# Side-chain choices in a nanobody interface

The target was the mycothiol-dependent maleylpyruvate isomerase metal-binding domain-containing protein from Glutamicibacter.

Target sequence: MRRIPAHEIWPMVHAERLALIDDLETLDAASWEVPSLCAGWSVHDVAAHLADNARTTFFRLFIAMAKAGFSLDRQNDNGVAEMKASAPEGTLQKLVEVAALRCTPPVPVASRLVEEIAHGEDIRRAVGLQRSYPKKALEPAIRYQAATPQGVGGAKELASKVQLCSQDGTFRLGIGPQIVGSRLELLMLLSGRGEHATGLSGPGMALVRQGA

Starting nanobody, numbered sequentially along the chain: QVQLVESGGGLVQPGGSLRLSCAASGFTEEEIERSIMGWFRQAPGQGLEAVAAISGGGGSTYYADSVKGRFTISRDNSKNTLYLQMNSLRAEDTAVYYCAAMVFLSELGFEFRGYWGQGTLVTVSS

None of these binders was made or assayed, and all structures and binding effects are predictions.

## CDR3 and CDR1 against the target's phenylalanines

The first step was G114->M in the binder's CDR3, where the glycine only grazed target F70. Predicted affinity decreased sharply, and the starting sequence remained the working design, the best so far and the basis for the next step. The variant could not be placed on the target with confidence, so its contacts were unknown. Glycine has no side chain, and there was probably too little room for methionine.

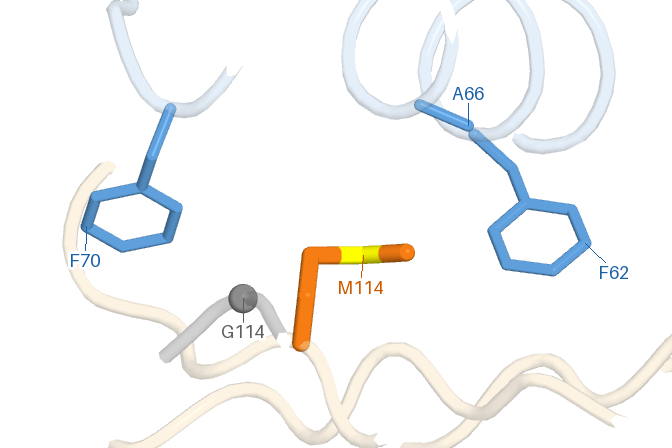
G114->M is shown near target F62, A66 and F70, with the old side chain in gray, the new one in orange and target residues in blue. Dashes in these pictures mark polar contacts in a single prediction; the description keeps to bonds found in a majority of the models.

The second step combined I36->V/G114->F. Binder I36, in CDR1, lay against target F58, F59 and F62, while G114 sat at the edge of target F70. The pair was predicted to weaken binding and was dropped. Again no reliable pose emerged. Valine may have left a gap among the three rings, or phenylalanine may have crowded position 114, but the two effects could not be separated.

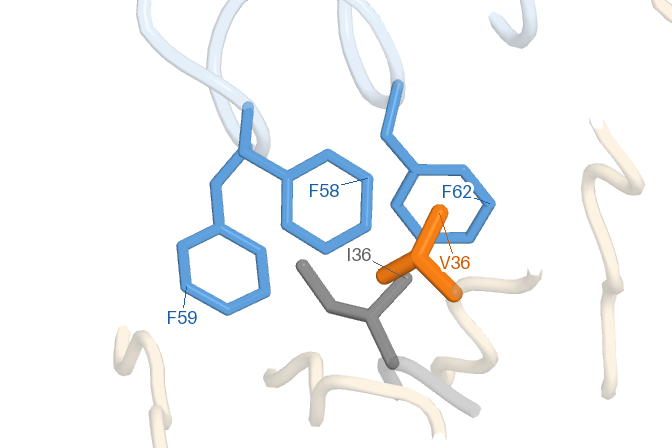
I36->V is shown with target F58, F59 and F62.

## CDR2, CDR1 and the F58–F59 end of the target helix

Next came S55->R in CDR2, where the serine touched only target F58. Predicted affinity increased, and R55 entered the working design. The arginine reached both F58 and F59 of the target. Its long side chain and flat, positively charged tip can lie against aromatic rings while staying partly in water, which plausibly suited this spot.

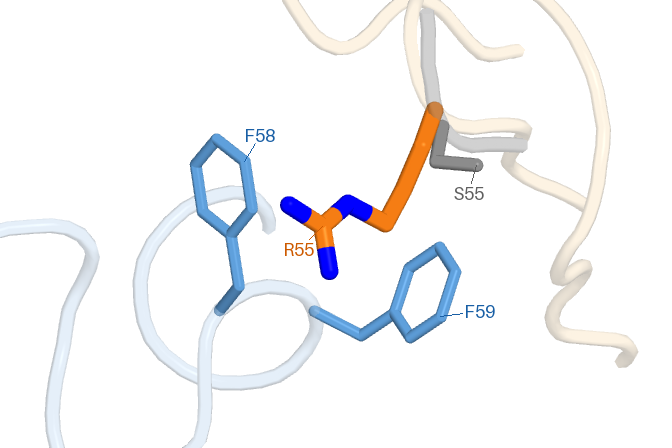
S55->R is shown beside target F58 and F59.

E33->R reversed the charge of a CDR1 residue that had no consistent contact with the target. The prediction was essentially unchanged, so the working design kept E33. Arginine found no steady partner either, and although binder F104 lost its contact with target F58, there was no evident cost. Position 33 probably lay too far from the target for its charge to matter much.

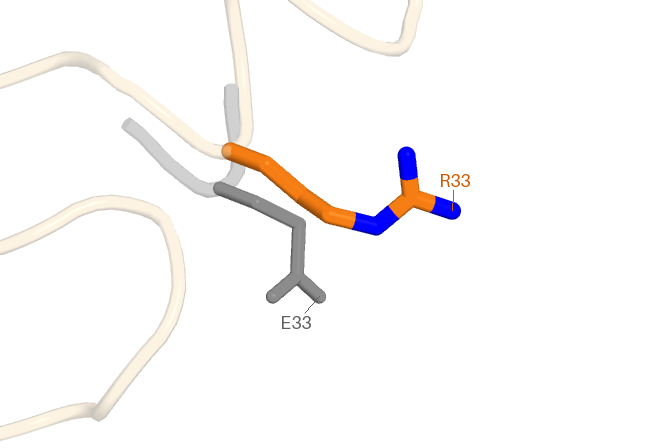
E33->R is shown with no target residue near enough to be drawn.

R55->L then replaced the binder arginine that rested on target F58 and F59. This variant came out far behind in the prediction, and R55 stayed. Leucine touched the same two rings, so the contacts alone did not explain the loss. One possibility was that the site rewarded an attraction between a cation and the rings, and was too exposed to suit a purely hydrophobic side chain.

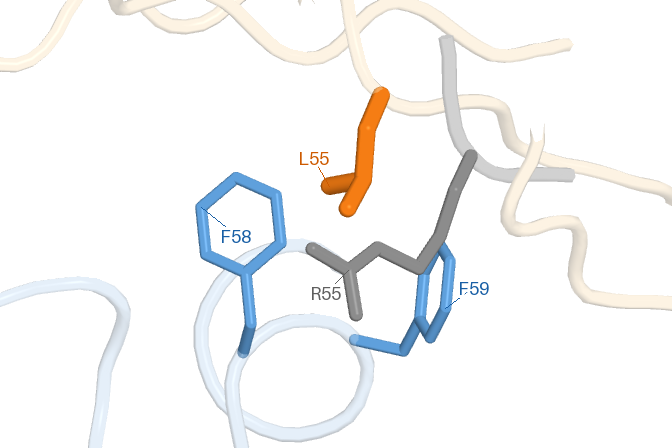
R55->L is shown against target F58 and F59.

## CDR3 around target L61 and M65

The following step paired E33->R/F112->L. Binder E33 had no steady target partner, whereas binder F112, in CDR3, leaned on target M65 and F70. Together the mutations were predicted to strengthen binding, and both were carried forward.

R33 still made no lasting contact, and L112 kept only target M65. Elsewhere in the loop, binder F104 gained target V107 and binder F110 gained target R112. Because E33->R alone had been neutral in the same background, F112->L was the likelier cause. The smaller leucine may have let neighboring CDR3 residues settle closer to the target.

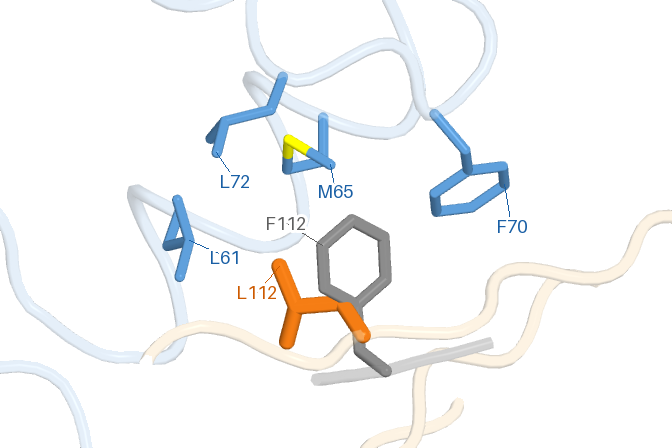
F112->L is shown with target L61, M65, F70 and L72.

S35->Y/F104->G enlarged one binder side chain and removed another. S35, in CDR1, just brushed target F58, while F104, in CDR3, sat among target F58, L61, P106 and V107. A large decrease in predicted affinity followed, and neither mutation was kept.

Neither new residue held a steady contact. Binder M102 also lost target F58, and binder L108 lost target Y144 and A147. Removing a ring that bridged a target helix and loop seemed the likelier cause, although a contribution from the tyrosine could not be excluded.

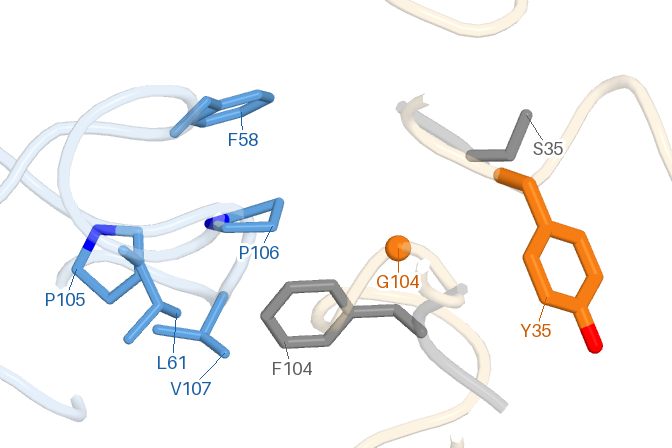
S35->Y/F104->G is shown with target F58, L61, P105, P106 and V107.

M102->F altered a CDR3 methionine surrounded by target F58, L61, F62, M65 and F70. It was predicted to diminish binding greatly, so M102 was retained. The phenylalanine kept all of those partners except F58, but the changes spread. Binder F104 lost target L61, binder L108 lost target P108 and Y144, and binder F110 picked up target T148 and V152. Flexible methionine probably fitted a hollow that a rigid ring could enter only by displacing the loop.

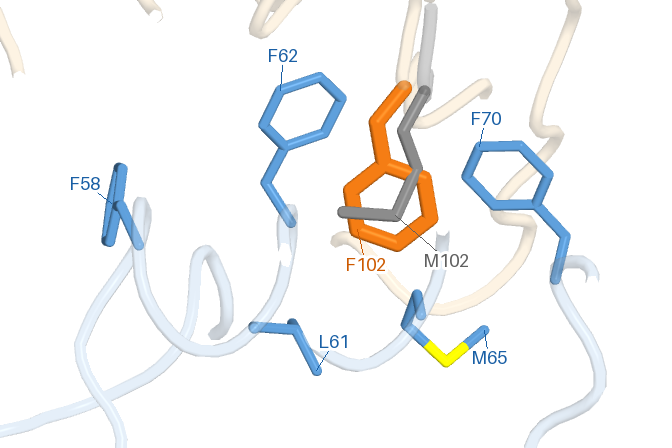
M102->F is shown among target F58, L61, F62, M65 and F70.

## The tip and base of CDR3

L108->Y changed a binder leucine at the tip of CDR3 that touched target P108, Y144 and A147. The variant came out about level in the prediction and was not adopted. Tyrosine exchanged target P108 for T148, while binder E107 took up the P108 contact and formed a backbone hydrogen bond to target Y144. The gains and losses may simply have balanced.

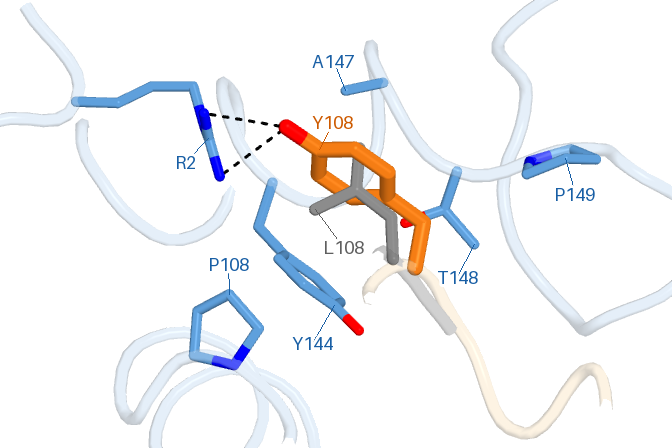
L108->Y is shown with nearby target residues, including P108, Y144, A147 and T148.

L108->I replaced the same leucine, still against target P108, Y144 and A147, with its isomer. Predicted affinity hardly moved, and leucine stayed. Isoleucine held target Y144 and A147 but let go of P108, suggesting that exact shape mattered little here.

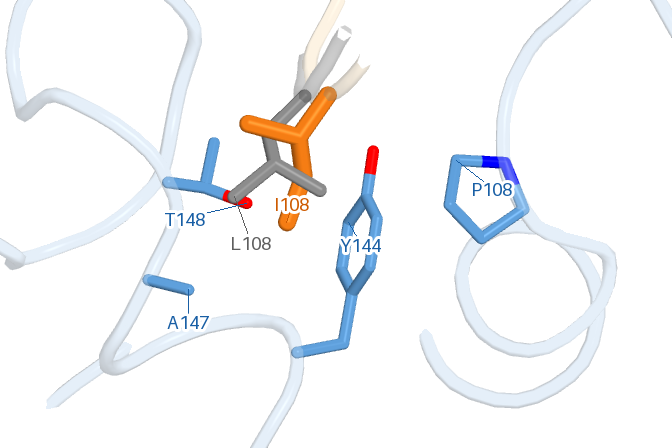
L108->I is shown with target P108, Y144, A147 and T148.

The next step was F110->P/L112->F. Binder F110 lay against target L61, P105, V107 and R112, and binder L112 against target M65. The pair came out behind in the prediction and was set aside.

Proline touched only target V152, while the restored F112 regained target F70 alongside M65. Binder M102, F104 and L108 lost target F58, V107 and P108, respectively. The missing ring at 110, proline's constraint on the backbone and the return of bulk at 112 could each have contributed.

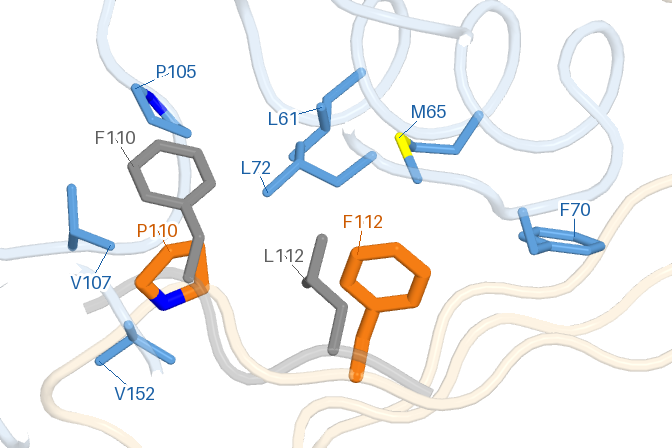
F110->P/L112->F is shown with target L61, M65, F70, L72, P105, V107 and V152.

At the base of CDR3, A100->W replaced an alanine that rested on target F62. The mutation was predicted to weaken binding severely, and alanine was kept. The model gave no trustworthy arrangement of the complex. Since a methyl group already reached the target's ring, tryptophan was probably much too large for the space.

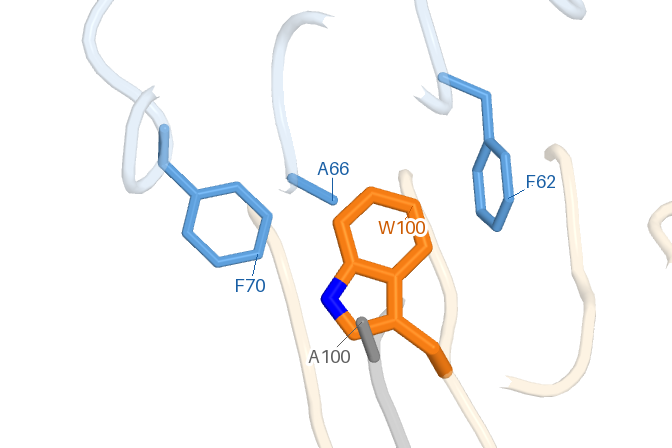
A100->W is shown near target F62, A66 and F70.

## CDR3 between target V107 and V152

F110->W enlarged the binder ring that contacted target L61, P105, V107 and R112. Predicted binding stayed about the same, and F110 remained in the working design. Tryptophan kept the first three partners and traded target R112 for V152, while binder L108 lost target P108, Y144 and A147. The site appeared able to accept either aromatic residue, with no net benefit from the extra size.

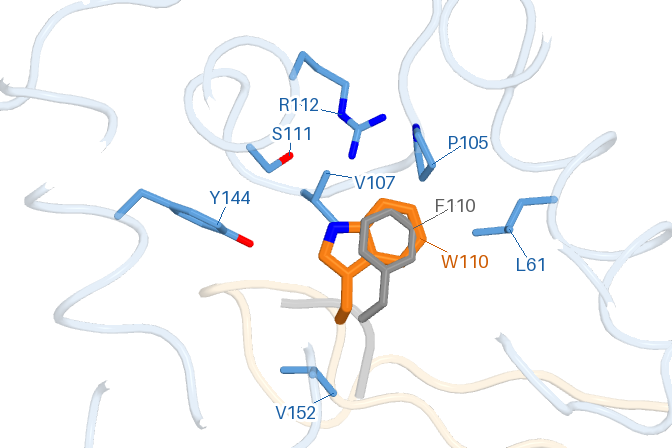
F110->W is shown with target L61, P105, V107, S111, R112, Y144 and V152.

E107->F/L108->Q changed two neighbors in the binder. E107 made only glancing contact with target V107 and P108, and L108 lay on target P108, Y144 and A147. There was no appreciable change in predicted affinity, and the pair was not carried forward.

The new phenylalanine merely skimmed target P106, V107, P108 and Y144. Glutamine touched target Y144, A147 and T148, making hydrogen bonds to T148 and the backbone of Y144. Such bonds replace ones that polar groups already make with water, which may be why no advantage appeared.

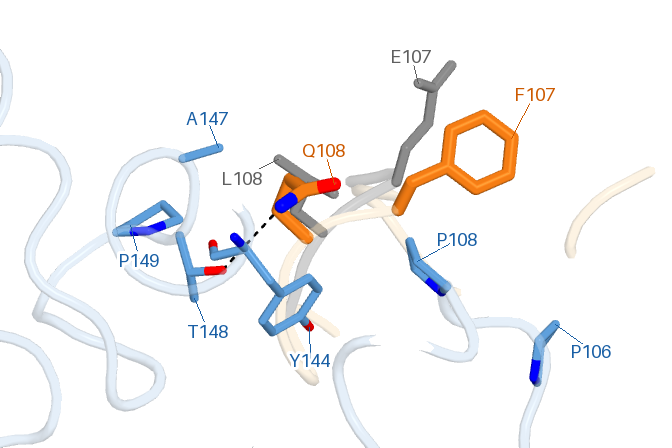
E107->F/L108->Q is shown with target P106, P108, Y144, A147, T148 and P149.

G109->N added a side chain to a CDR3 glycine whose backbone formed a hydrogen bond with target Y144. This was predicted to boost binding, and N109 joined the working design. Asparagine lay against target V152 in place of that bond, and binder E111 gained target P149. Meanwhile binder L108 gave up target P108, Y144 and A147. The loop seemed to have shifted toward target P149 and V152, where it presumably fitted better.

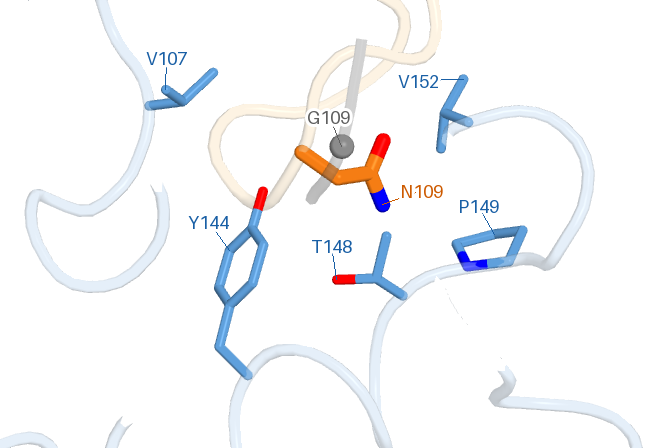
G109->N is shown with target V107, Y144, T148, P149 and V152.

F110->T put a small polar residue in place of the binder ring that sat against target L61, P105, V107 and R112. Predicted affinity decreased steeply, so the phenylalanine stayed. Threonine only brushed target Y144, T148, P149 and V152, and binder N109 lost its hold on V152. Given that tryptophan had been tolerated, the position probably needed a large ring to fill the site and support the adjacent loop.

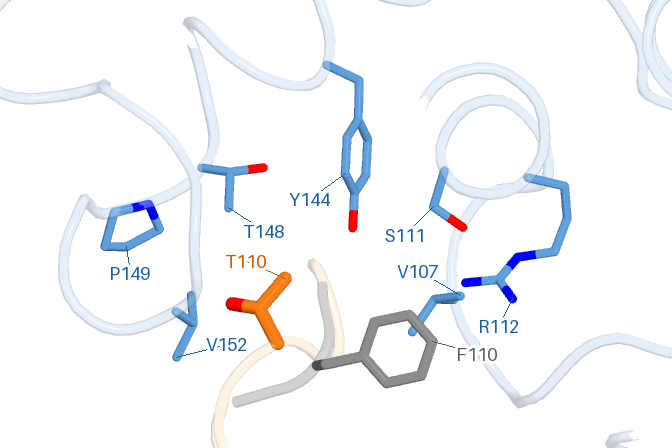
F110->T is shown with target V107, S111, R112, Y144, T148, P149 and V152.

## Binder alanines around target F62

A53->I enlarged a CDR2 alanine that touched target F59 and F62. The variant was roughly even with the working design in the prediction, and A53 was retained. Isoleucine kept both contacts and added target I63. There was evidently room for it, though the contacts did not show why the added packing brought no gain.

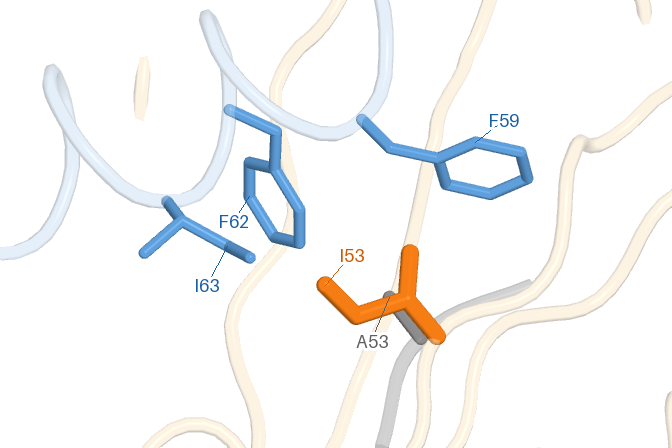
A53->I is shown beside target F59, F62 and I63.

A100->Y/F110->G changed the binder alanine on target F62 together with the binder ring on target L61, P105, V107 and R112. The combination was predicted to diminish binding drastically and was discarded. No dependable pose was obtained. Crowding at 100 and an emptied site at 110 would both agree with the earlier single mutations, but this step could not apportion the loss.

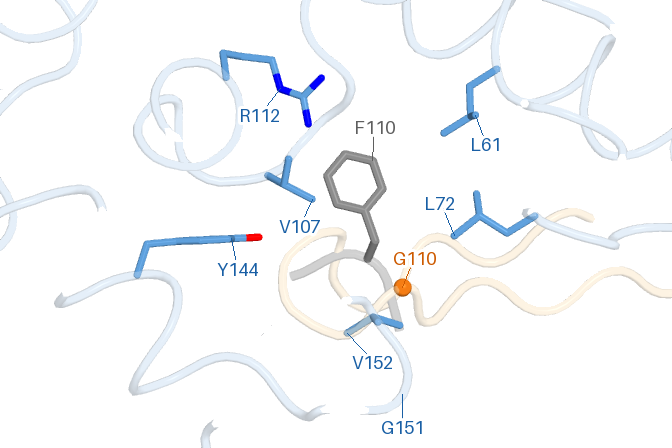
F110->G is shown with the variant overlaid on the earlier design's pose, near target L61, L72, V107, R112, Y144, G151 and V152.

## The interface as a whole

The best design overall carried E33->R/S55->R/G109->N/F112->L. It came out far ahead of the starting nanobody in the prediction, and its interface was modelled with confidence.

Final sequence: QVQLVESGGGLVQPGGSLRLSCAASGFTEEEIRRSIMGWFRQAPGQGLEAVAAIRGGGGSTYYADSVKGRFTISRDNSKNTLYLQMNSLRAEDTAVYYCAAMVFLSELNFELRGYWGQGTLVTVSS

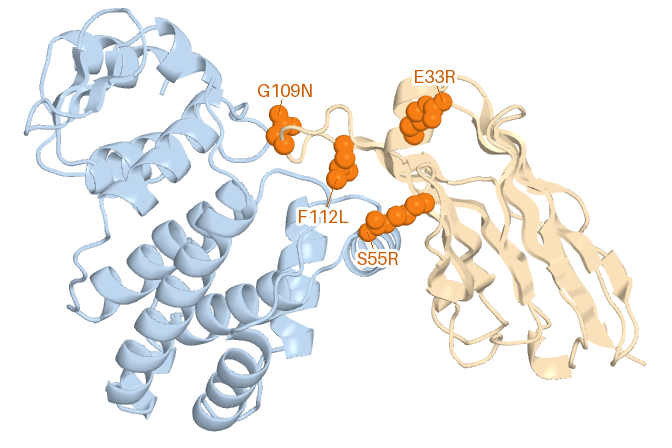
The whole final complex is shown with the target in pale blue, the binder in pale orange and the side chains that differ from the start as orange spheres.

The predictions favored a binder that covered the target's hydrophobic stretch from F58 to F70 with closely fitted side chains. In CDR3, that meant flexible methionine at 102, an aromatic ring at 110 and probably phenylalanine at 104, with both rings linking target L61 to the loop around V107. Binder I36 and Y62 and the framework residues F40 and W116 also covered this stretch, although none was varied on its own.

Around that core, the predictions preferred arginine at binder position 55 against target F58 and F59, asparagine at 109 against target V152, and most likely leucine over phenylalanine at 112 against target M65. Binder positions 33, 53, 107 and 108 tolerated the substitutions tried, and extra contacts or hydrogen bonds there did not raise predicted affinity.

The changes to avoid, according to the predictions, were bulky residues in place of binder A100 or G114, a rigid ring at 102, leucine at 55, and small residues at 110 and probably 104. Even on this hydrophobic surface, they favored side chains whose size and shape matched the available space over those that were simply more hydrophobic.